Researcher: The target is the amidotransferase component of an anthranilate or para-aminobenzoate synthase from the FCB group, paired with a 64-residue minibinder.

Target sequence: MKILVLDNYDSFTYNLVYIVRELGYGKHMDIYRNDKIRLEDVAGYDKILLSPGPGVPEDAGIMPALLKQYGSEKDILGVCLGHQAIGEAYGSGLINLTEVVHGVASKIKVKEDLLFKGLPESFTVGRYHSWVIDESTLPSELEVIAKTPDGQIMAVRHVAHRVRGVQFHPESILTEHGVAMMQNWLGS

Starting binder: NKEKVEEFKKIVKEILKKNNIEIEFEVEPGLGLIQDPGPEDEEPKYLPDEVYKEIKEKQKEVLK

Backbone model:
Amino acid sequence: MKILVLDNYDSFTYNLVYIVRELGYGKHMDIYRNDKIRLEDVAGYDKILLSPGPGVPEDAGIMPALLKQYGSEKDILGVCLGHQAIGEAYGSGLINLTEVVHGVASKIKVKEDLLFKGLPESFTVGRYHSWVIDESTLPSELEVIAKTPDGQIMAVRHVAHRVRGVQFHPESILTEHGVAMMQNWLGS
Amino acid sequence: NKEKVEEFKKIVKEILKKNNIEIEFEVEPGLGLIQDPGPEDEEPKYLPDEVYKEIKEKQKEVLK
Repeated sequence: MKILVLDNYDSFTYNLVYIVRELGYGKHMDIYRNDKIRLEDVAGYDKILLSPGPGVPEDAGIMPALLKQYGSEKDILGVCLGHQAIGEAYGSGLINLTEVVHGVASKIKVKEDLLFKGLPESFTVGRYHSWVIDESTLPSELEVIAKTPDGQIMAVRHVAHRVRGVQFHPESILTEHGVAMMQNWLGS
Repeated sequence: NKEKVEEFKKIVKEILKKNNIEIEFEVEPGLGLIQDPGPEDEEPKYLPDEVYKEIKEKQKEVLK
């Protein structure tokens, strides 16, 4: 099994990488910044972790093209910016929040999914974002698998392909069960 | 708590110095250790496993 971490120039990419190493997948992982790997070279990977990052998905190197080309055949987890890129790749819009969420602990309710295997139906996650997926534009290919109590999308999955996104940060000290969620994905 | 953040920051500096590691980092409430992603023409600097483990243990002790 070969894992690509597509690094979108974000501090949290370090923390994600440390979790992947802690879980014993360090020898299976290559890390490339979003402009330091060719789209063709992604073909050699089985799993792809799309990191958080600044700005919008269209400015994140090869990430939008990667999702379009490999979304039907690779096992993909997008975190924050990566989650938003998944939304856009399948036709969702994004909404800019009036107040930036930075270091906020929020309760979420989750649906049954491999990502949440063995976890409670509700738990706390760390949030660090100014954009969310616009549910009113969510295509039939994507299913919401986690929300805040006030209805903000916190996770999605593709109905047919192994593509998942989380708006929150599994690597955050505010996130309950973050390592377990990463293990659930990595071991699947 | 601002005092605990500063205490943890000092501990990280000592661990890094002991291991001859130079990275740019900050510690913020609710974030813990955050490393500077660095410029596009430099490779990111990942901590060795044993160093990261020590820092993470101290983070749990200090920043509960």

Where does the binder sit?

Modeller: It lies across the target's helical residues Phe12, Tyr14, Asn15 and Tyr18, reaching Arg21, Glu22, Tyr9, Arg33 and Tyr128. All structures and outcomes here are computed predictions, with nothing measured in a lab. Each variant is compared with the template, the best design so far.

Researcher: Binder loop residue Glu40 rests against target Tyr9, near the like charge of target Asp35. What does Glu40Ile do?

Modeller: It ranks lower, so glutamate stays. Isoleucine still touches Tyr9 and removes the apparent repulsion, so the contacts don't explain the drop.

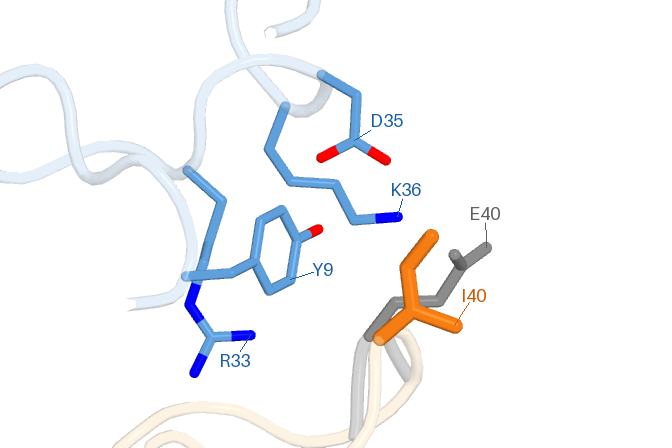
Glu40Ile, with the old side chain gray, the new one orange, and target Tyr9, Arg33, Asp35 and Lys36 blue. Throughout, dashed lines are the polar contacts of just the one model drawn; only those that persist from model to model count as bonds in the text.

Researcher: The backbone of binder Gly30, in a loop, hydrogen-bonds to target Tyr128. And Gly30Asp?

Modeller: That comes out behind in the prediction. Aspartate meets target Leu174, but the Tyr128 bond goes, as does one between binder Glu28 and target His102. The loop may need glycine's unusual backbone freedom.

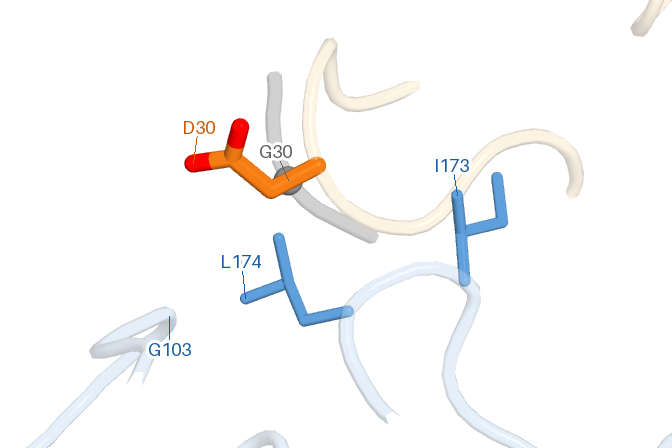
Gly30Asp beside target Gly103, Ile173 and Leu174.

Researcher: Leu33, on the binder's second strand, only grazes target Asn15. How does Leu33Phe fare?

Modeller: It ranks higher and becomes the template. Phe33 makes a backbone hydrogen bond to Asn15, although binder Glu28 loses its bond to target His102. Since the new contact uses the backbone, the ring may help by settling the strand.

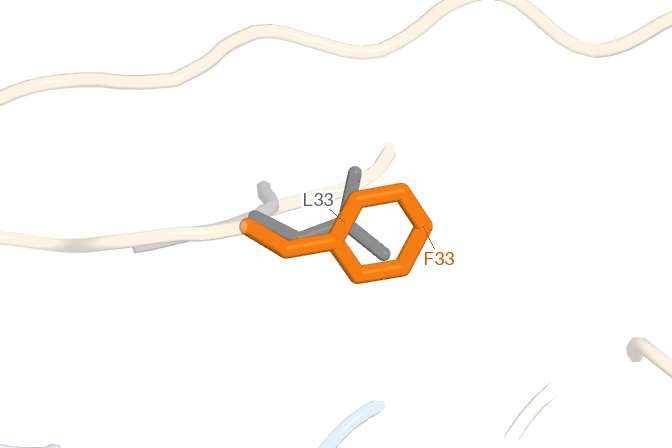
Leu33Phe, with no target residue near enough to draw.

Researcher: On that strand, Leu31 lies against target Phe12 and Tyr128. What about Leu31Tyr?

Modeller: The swap is predicted to destabilize the complex. Tyrosine keeps those partners, reaches target Asn15 and Ser172, and hydrogen-bonds to target Glu171, while binder Ile34 meets target Ser11. Accommodating a larger, more polar group perhaps costs more than these contacts return.

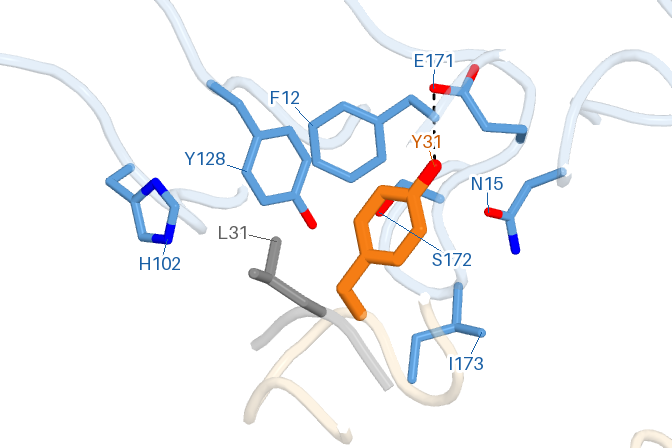
Leu31Tyr among target Phe12, Asn15, His102, Tyr128, Glu171, Ser172 and Ile173.

Researcher: Binder loop residue Leu47 leans on target Tyr18, and its backbone hydrogen-bonds to target Tyr18 and Arg21. What happens with Leu47Ser?

Modeller: It falls far behind, and the binder can no longer be placed reliably. A small polar side chain probably cannot replace leucine against the aromatic ring.

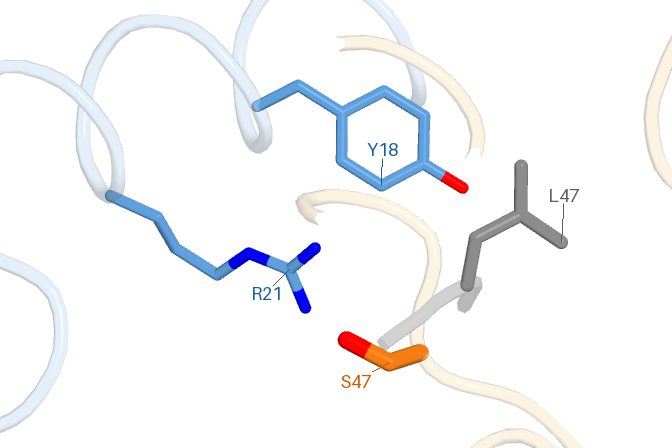
Leu47Ser laid onto the template's pose, beside target Tyr18 and Arg21.

Researcher: Pro44, in the same binder loop, sits against target Tyr14 and Arg33. And Pro44Glu?

Modeller: That ranks much lower. Glutamate keeps both contacts and forms a salt bridge with Arg33, but approaches the negative charge of target Asp7. Losing proline's ring may also loosen the loop.

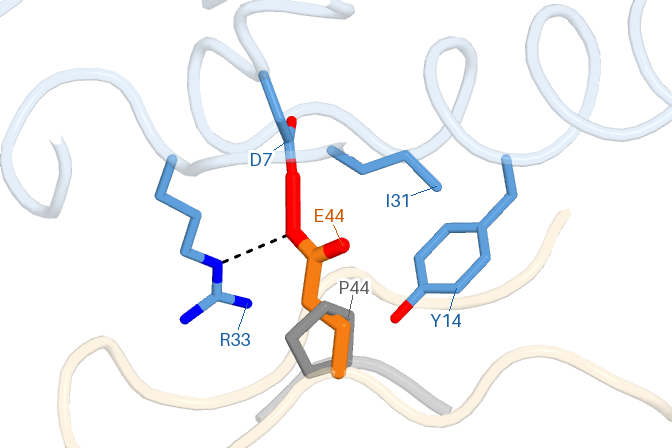
Pro44Glu with target Asp7, Tyr14, Ile31 and Arg33.

Researcher: Back at binder Leu47, with its contacts to target Tyr18 and Arg21, what does Leu47Val give?

Modeller: A large predicted destabilization. The backbone bonds and Tyr18 packing persist, so the contacts alone don't account for it. Valine is shorter and branches nearer the backbone, which may spoil the fit.

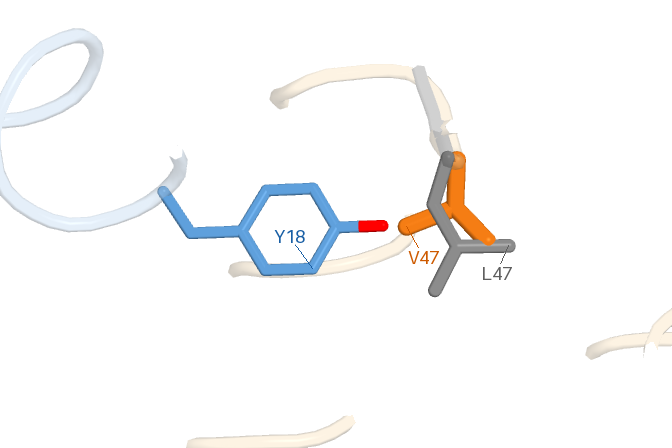
Leu47Val next to target Tyr18.

Researcher: Tyr52, in the binder's second helix, also touches target Tyr18. How about Tyr52Ile?

Modeller: It comes out ahead, so Ile52 joins Phe33 in the template. The partner is still Tyr18, leaving the reason uncertain. A compact aliphatic group may fit that ring better than another tyrosine.

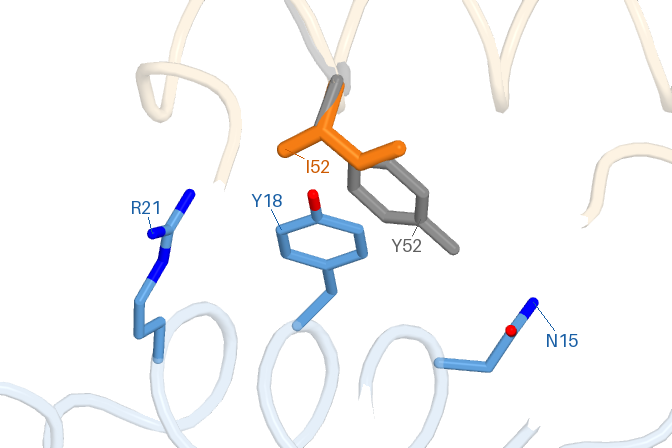
Tyr52Ile with target Asn15, Tyr18 and Arg21.

Researcher: Binder loop residue Gly38 just brushes target Tyr9 and Arg33. What follows from Gly38Asp?

Modeller: The variant ranks lower. Binder Asp38 and Asp41 gain backbone bonds to Arg33 while binder Pro39 loses its own. Pro39 takes over Tyr9 from binder Glu40, which also leaves target Asp35. Glycine seems to permit a better loop arrangement.

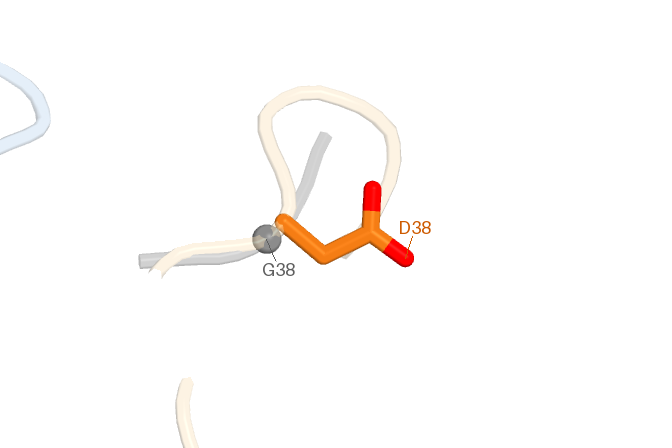
Gly38Asp, with no target residue within drawing range.

Researcher: And Leu47Ala, trimming the binder side chain that rests on target Tyr18?

Modeller: It ranks far lower, with no dependable placement of the binder. Together with serine and valine, this suggests that the position needs leucine's reach and shape as well as its hydrophobicity.

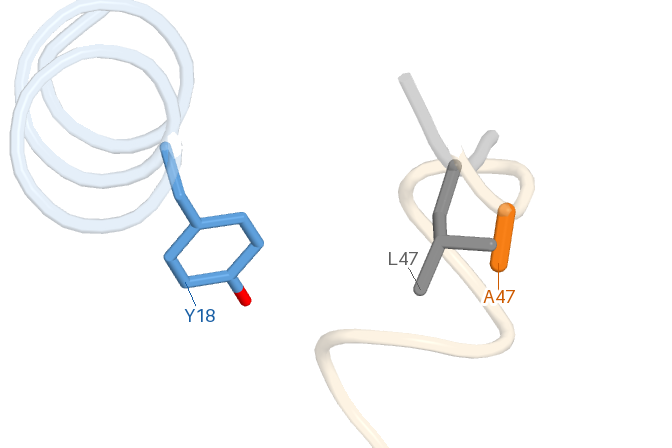
Leu47Ala beside target Tyr18.

Researcher: Gln35, on the binder's second strand, contacts target Tyr14 and Tyr18, hydrogen-bonds to the latter, and makes a backbone bond to target Ser11. What of Gln35Tyr?

Modeller: It is predicted to destabilize the complex greatly. No trustworthy arrangement emerges, but a bulky ring plausibly crowds the target's tyrosines and cannot reproduce the amide's hydrogen bond.

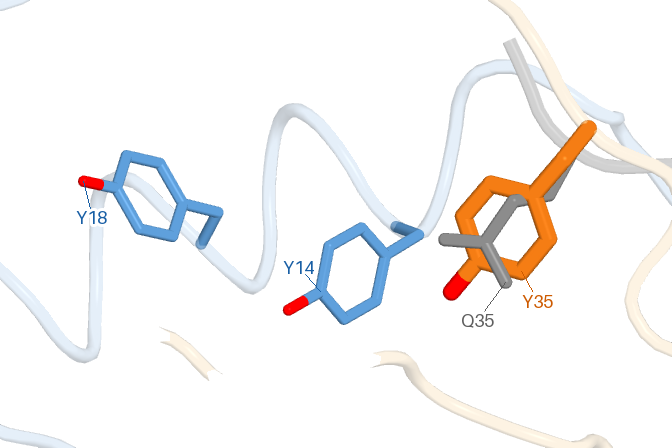
Gln35Tyr with target Tyr14 and Tyr18.

Researcher: How does Gly30Ser do, where the binder's backbone bonds to target Tyr128?

Modeller: It comes out behind. Like aspartate, serine touches target Leu174 and loses the Tyr128 bond, and binder Pro37 also slips off target Tyr9. Even a small side chain appears to disturb this loop.

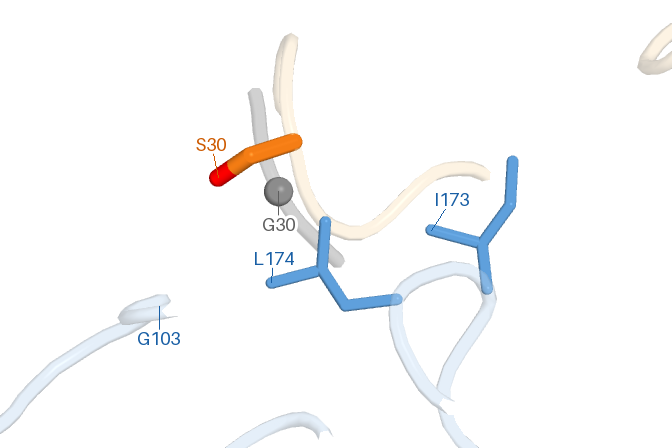
Gly30Ser near target Gly103, Ile173 and Leu174.

Researcher: And Pro44Ser, replacing the binder proline against target Tyr14 and Arg33?

Modeller: The prediction puts it far behind. Serine keeps Tyr14 and trades packing on Arg33 for a hydrogen bond. Both replacements gain a polar link to Arg33 yet lose heavily, which points to proline's shape and rigidity.

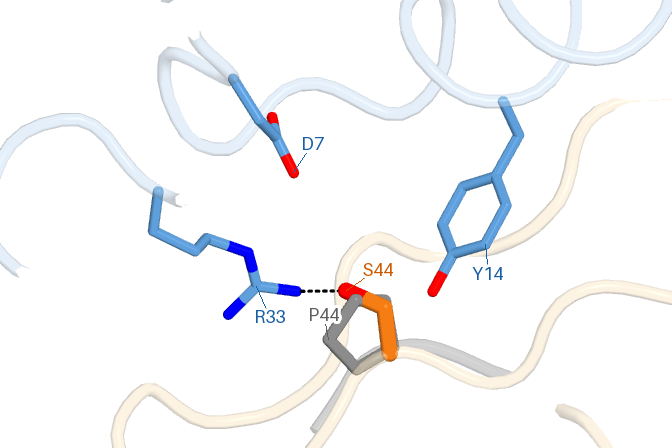
Pro44Ser with target Asp7, Tyr14 and Arg33.

Researcher: Binder Glu40 still touches target Tyr9 near target Asp35. What does Glu40Thr change?

Modeller: It ranks lower. Threonine keeps Tyr9, but binder Leu31, Pro37 and Pro39 lose contacts with target Phe12, Tyr9 and Arg33, respectively. The short, branched side chain may shift the loop, with effects further away.

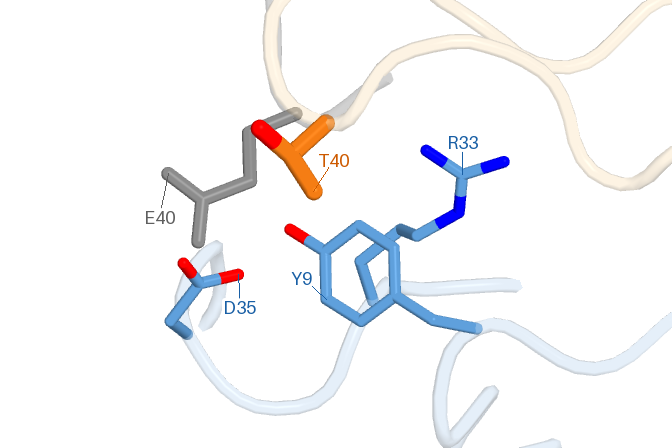
Glu40Thr beside target Tyr9, Arg33 and Asp35.

Researcher: Binder Phe33 bonds to target Asn15 through its backbone. What about Phe33Asn?

Modeller: That comes out far behind, and the binder's position becomes uncertain. Asparagine has the same backbone atoms, so the large hydrophobic side chain probably matters by supporting the strand.

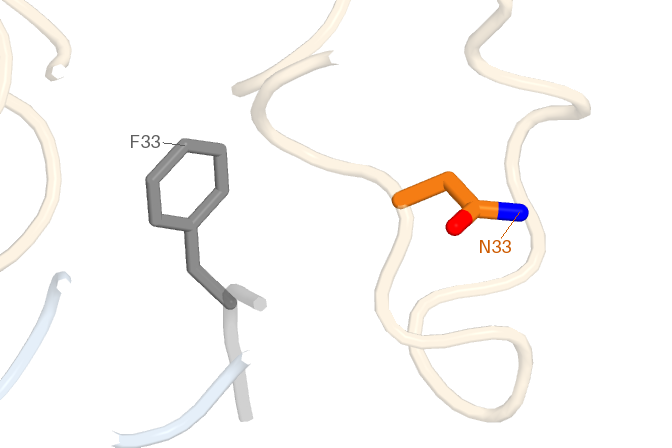
Phe33Asn laid onto the template's pose, with no target residue close enough to show.

Researcher: And Gln35Ala, removing the binder amide beside target Tyr14 and Tyr18?

Modeller: It ranks much lower. Alanine retains only Tyr14, losing target Ser11 and Tyr18. Binder Pro37 leaves target Tyr9 and Asp10 for Tyr14, and binder Glu40 leaves target Asp35 and gains a backbone bond to target Arg33. Glutamine's length and hydrogen bonding seem to hold this stretch in place.

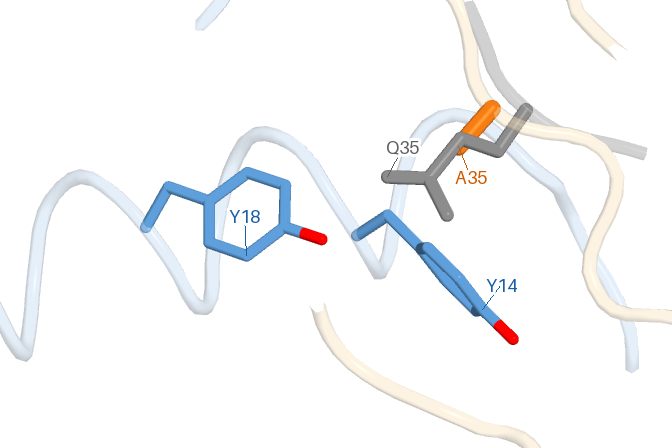
Gln35Ala next to target Tyr14 and Tyr18.

Researcher: Glu40Asp shortens the binder side chain at target Tyr9 while keeping its charge. How does it compare?

Modeller: It comes out behind. Aspartate touches Tyr9 and is no longer close to target Asp35, but binder Pro37 loses Tyr9. Isoleucine, threonine and aspartate are all shorter than glutamate, so reach may matter more than charge.

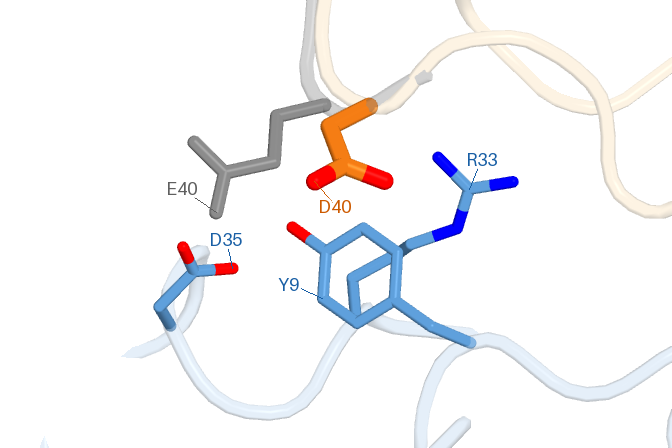
Glu40Asp with target Tyr9, Arg33 and Asp35.

Researcher: Which design is best overall?

Modeller: The one carrying Leu33Phe and Tyr52Ile. It ranks far above the start, and its interface is predicted with confidence.

Final binder: NKEKVEEFKKIVKEILKKNNIEIEFEVEPGLGFIQDPGPEDEEPKYLPDEVIKEIKEKQKEVLK

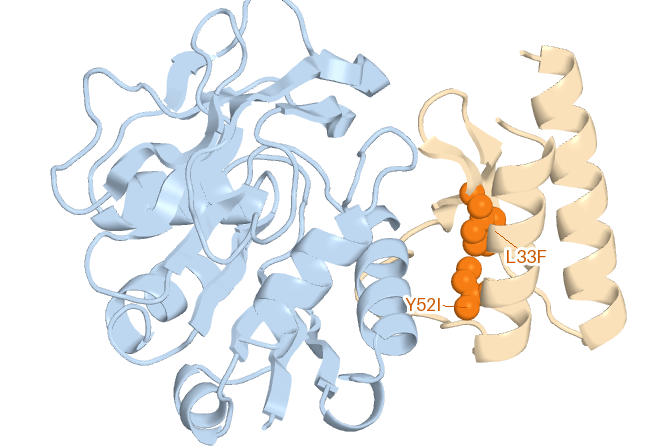
The final complex, with the target pale blue, the binder pale orange, and the changed side chains Phe33 and Ile52 as orange spheres.

Researcher: What does this target want from a binder?

Modeller: The predictions favor close packing around target Tyr14 and Tyr18, using the binder's amide at Gln35, rigid ring at Pro44, full leucine side chain at Leu47 and compact hydrophobe at Ile52. Binder Tyr46 also covers that patch, and binder Asp49 and Lys56 form salt bridges with target Arg21 and Glu22, though no variant tests these three.

Elsewhere on the binder, they favor aromatic Phe33, leucine over tyrosine at position 31, long Glu40, and glycines at 30 and 38. They disfavor shrinking Leu47, replacing Pro44 or Gln35, and making position 33 small and polar. An added hydrogen bond or salt bridge is no guarantee of improvement here, where side-chain fit and loop shape appear to count for more.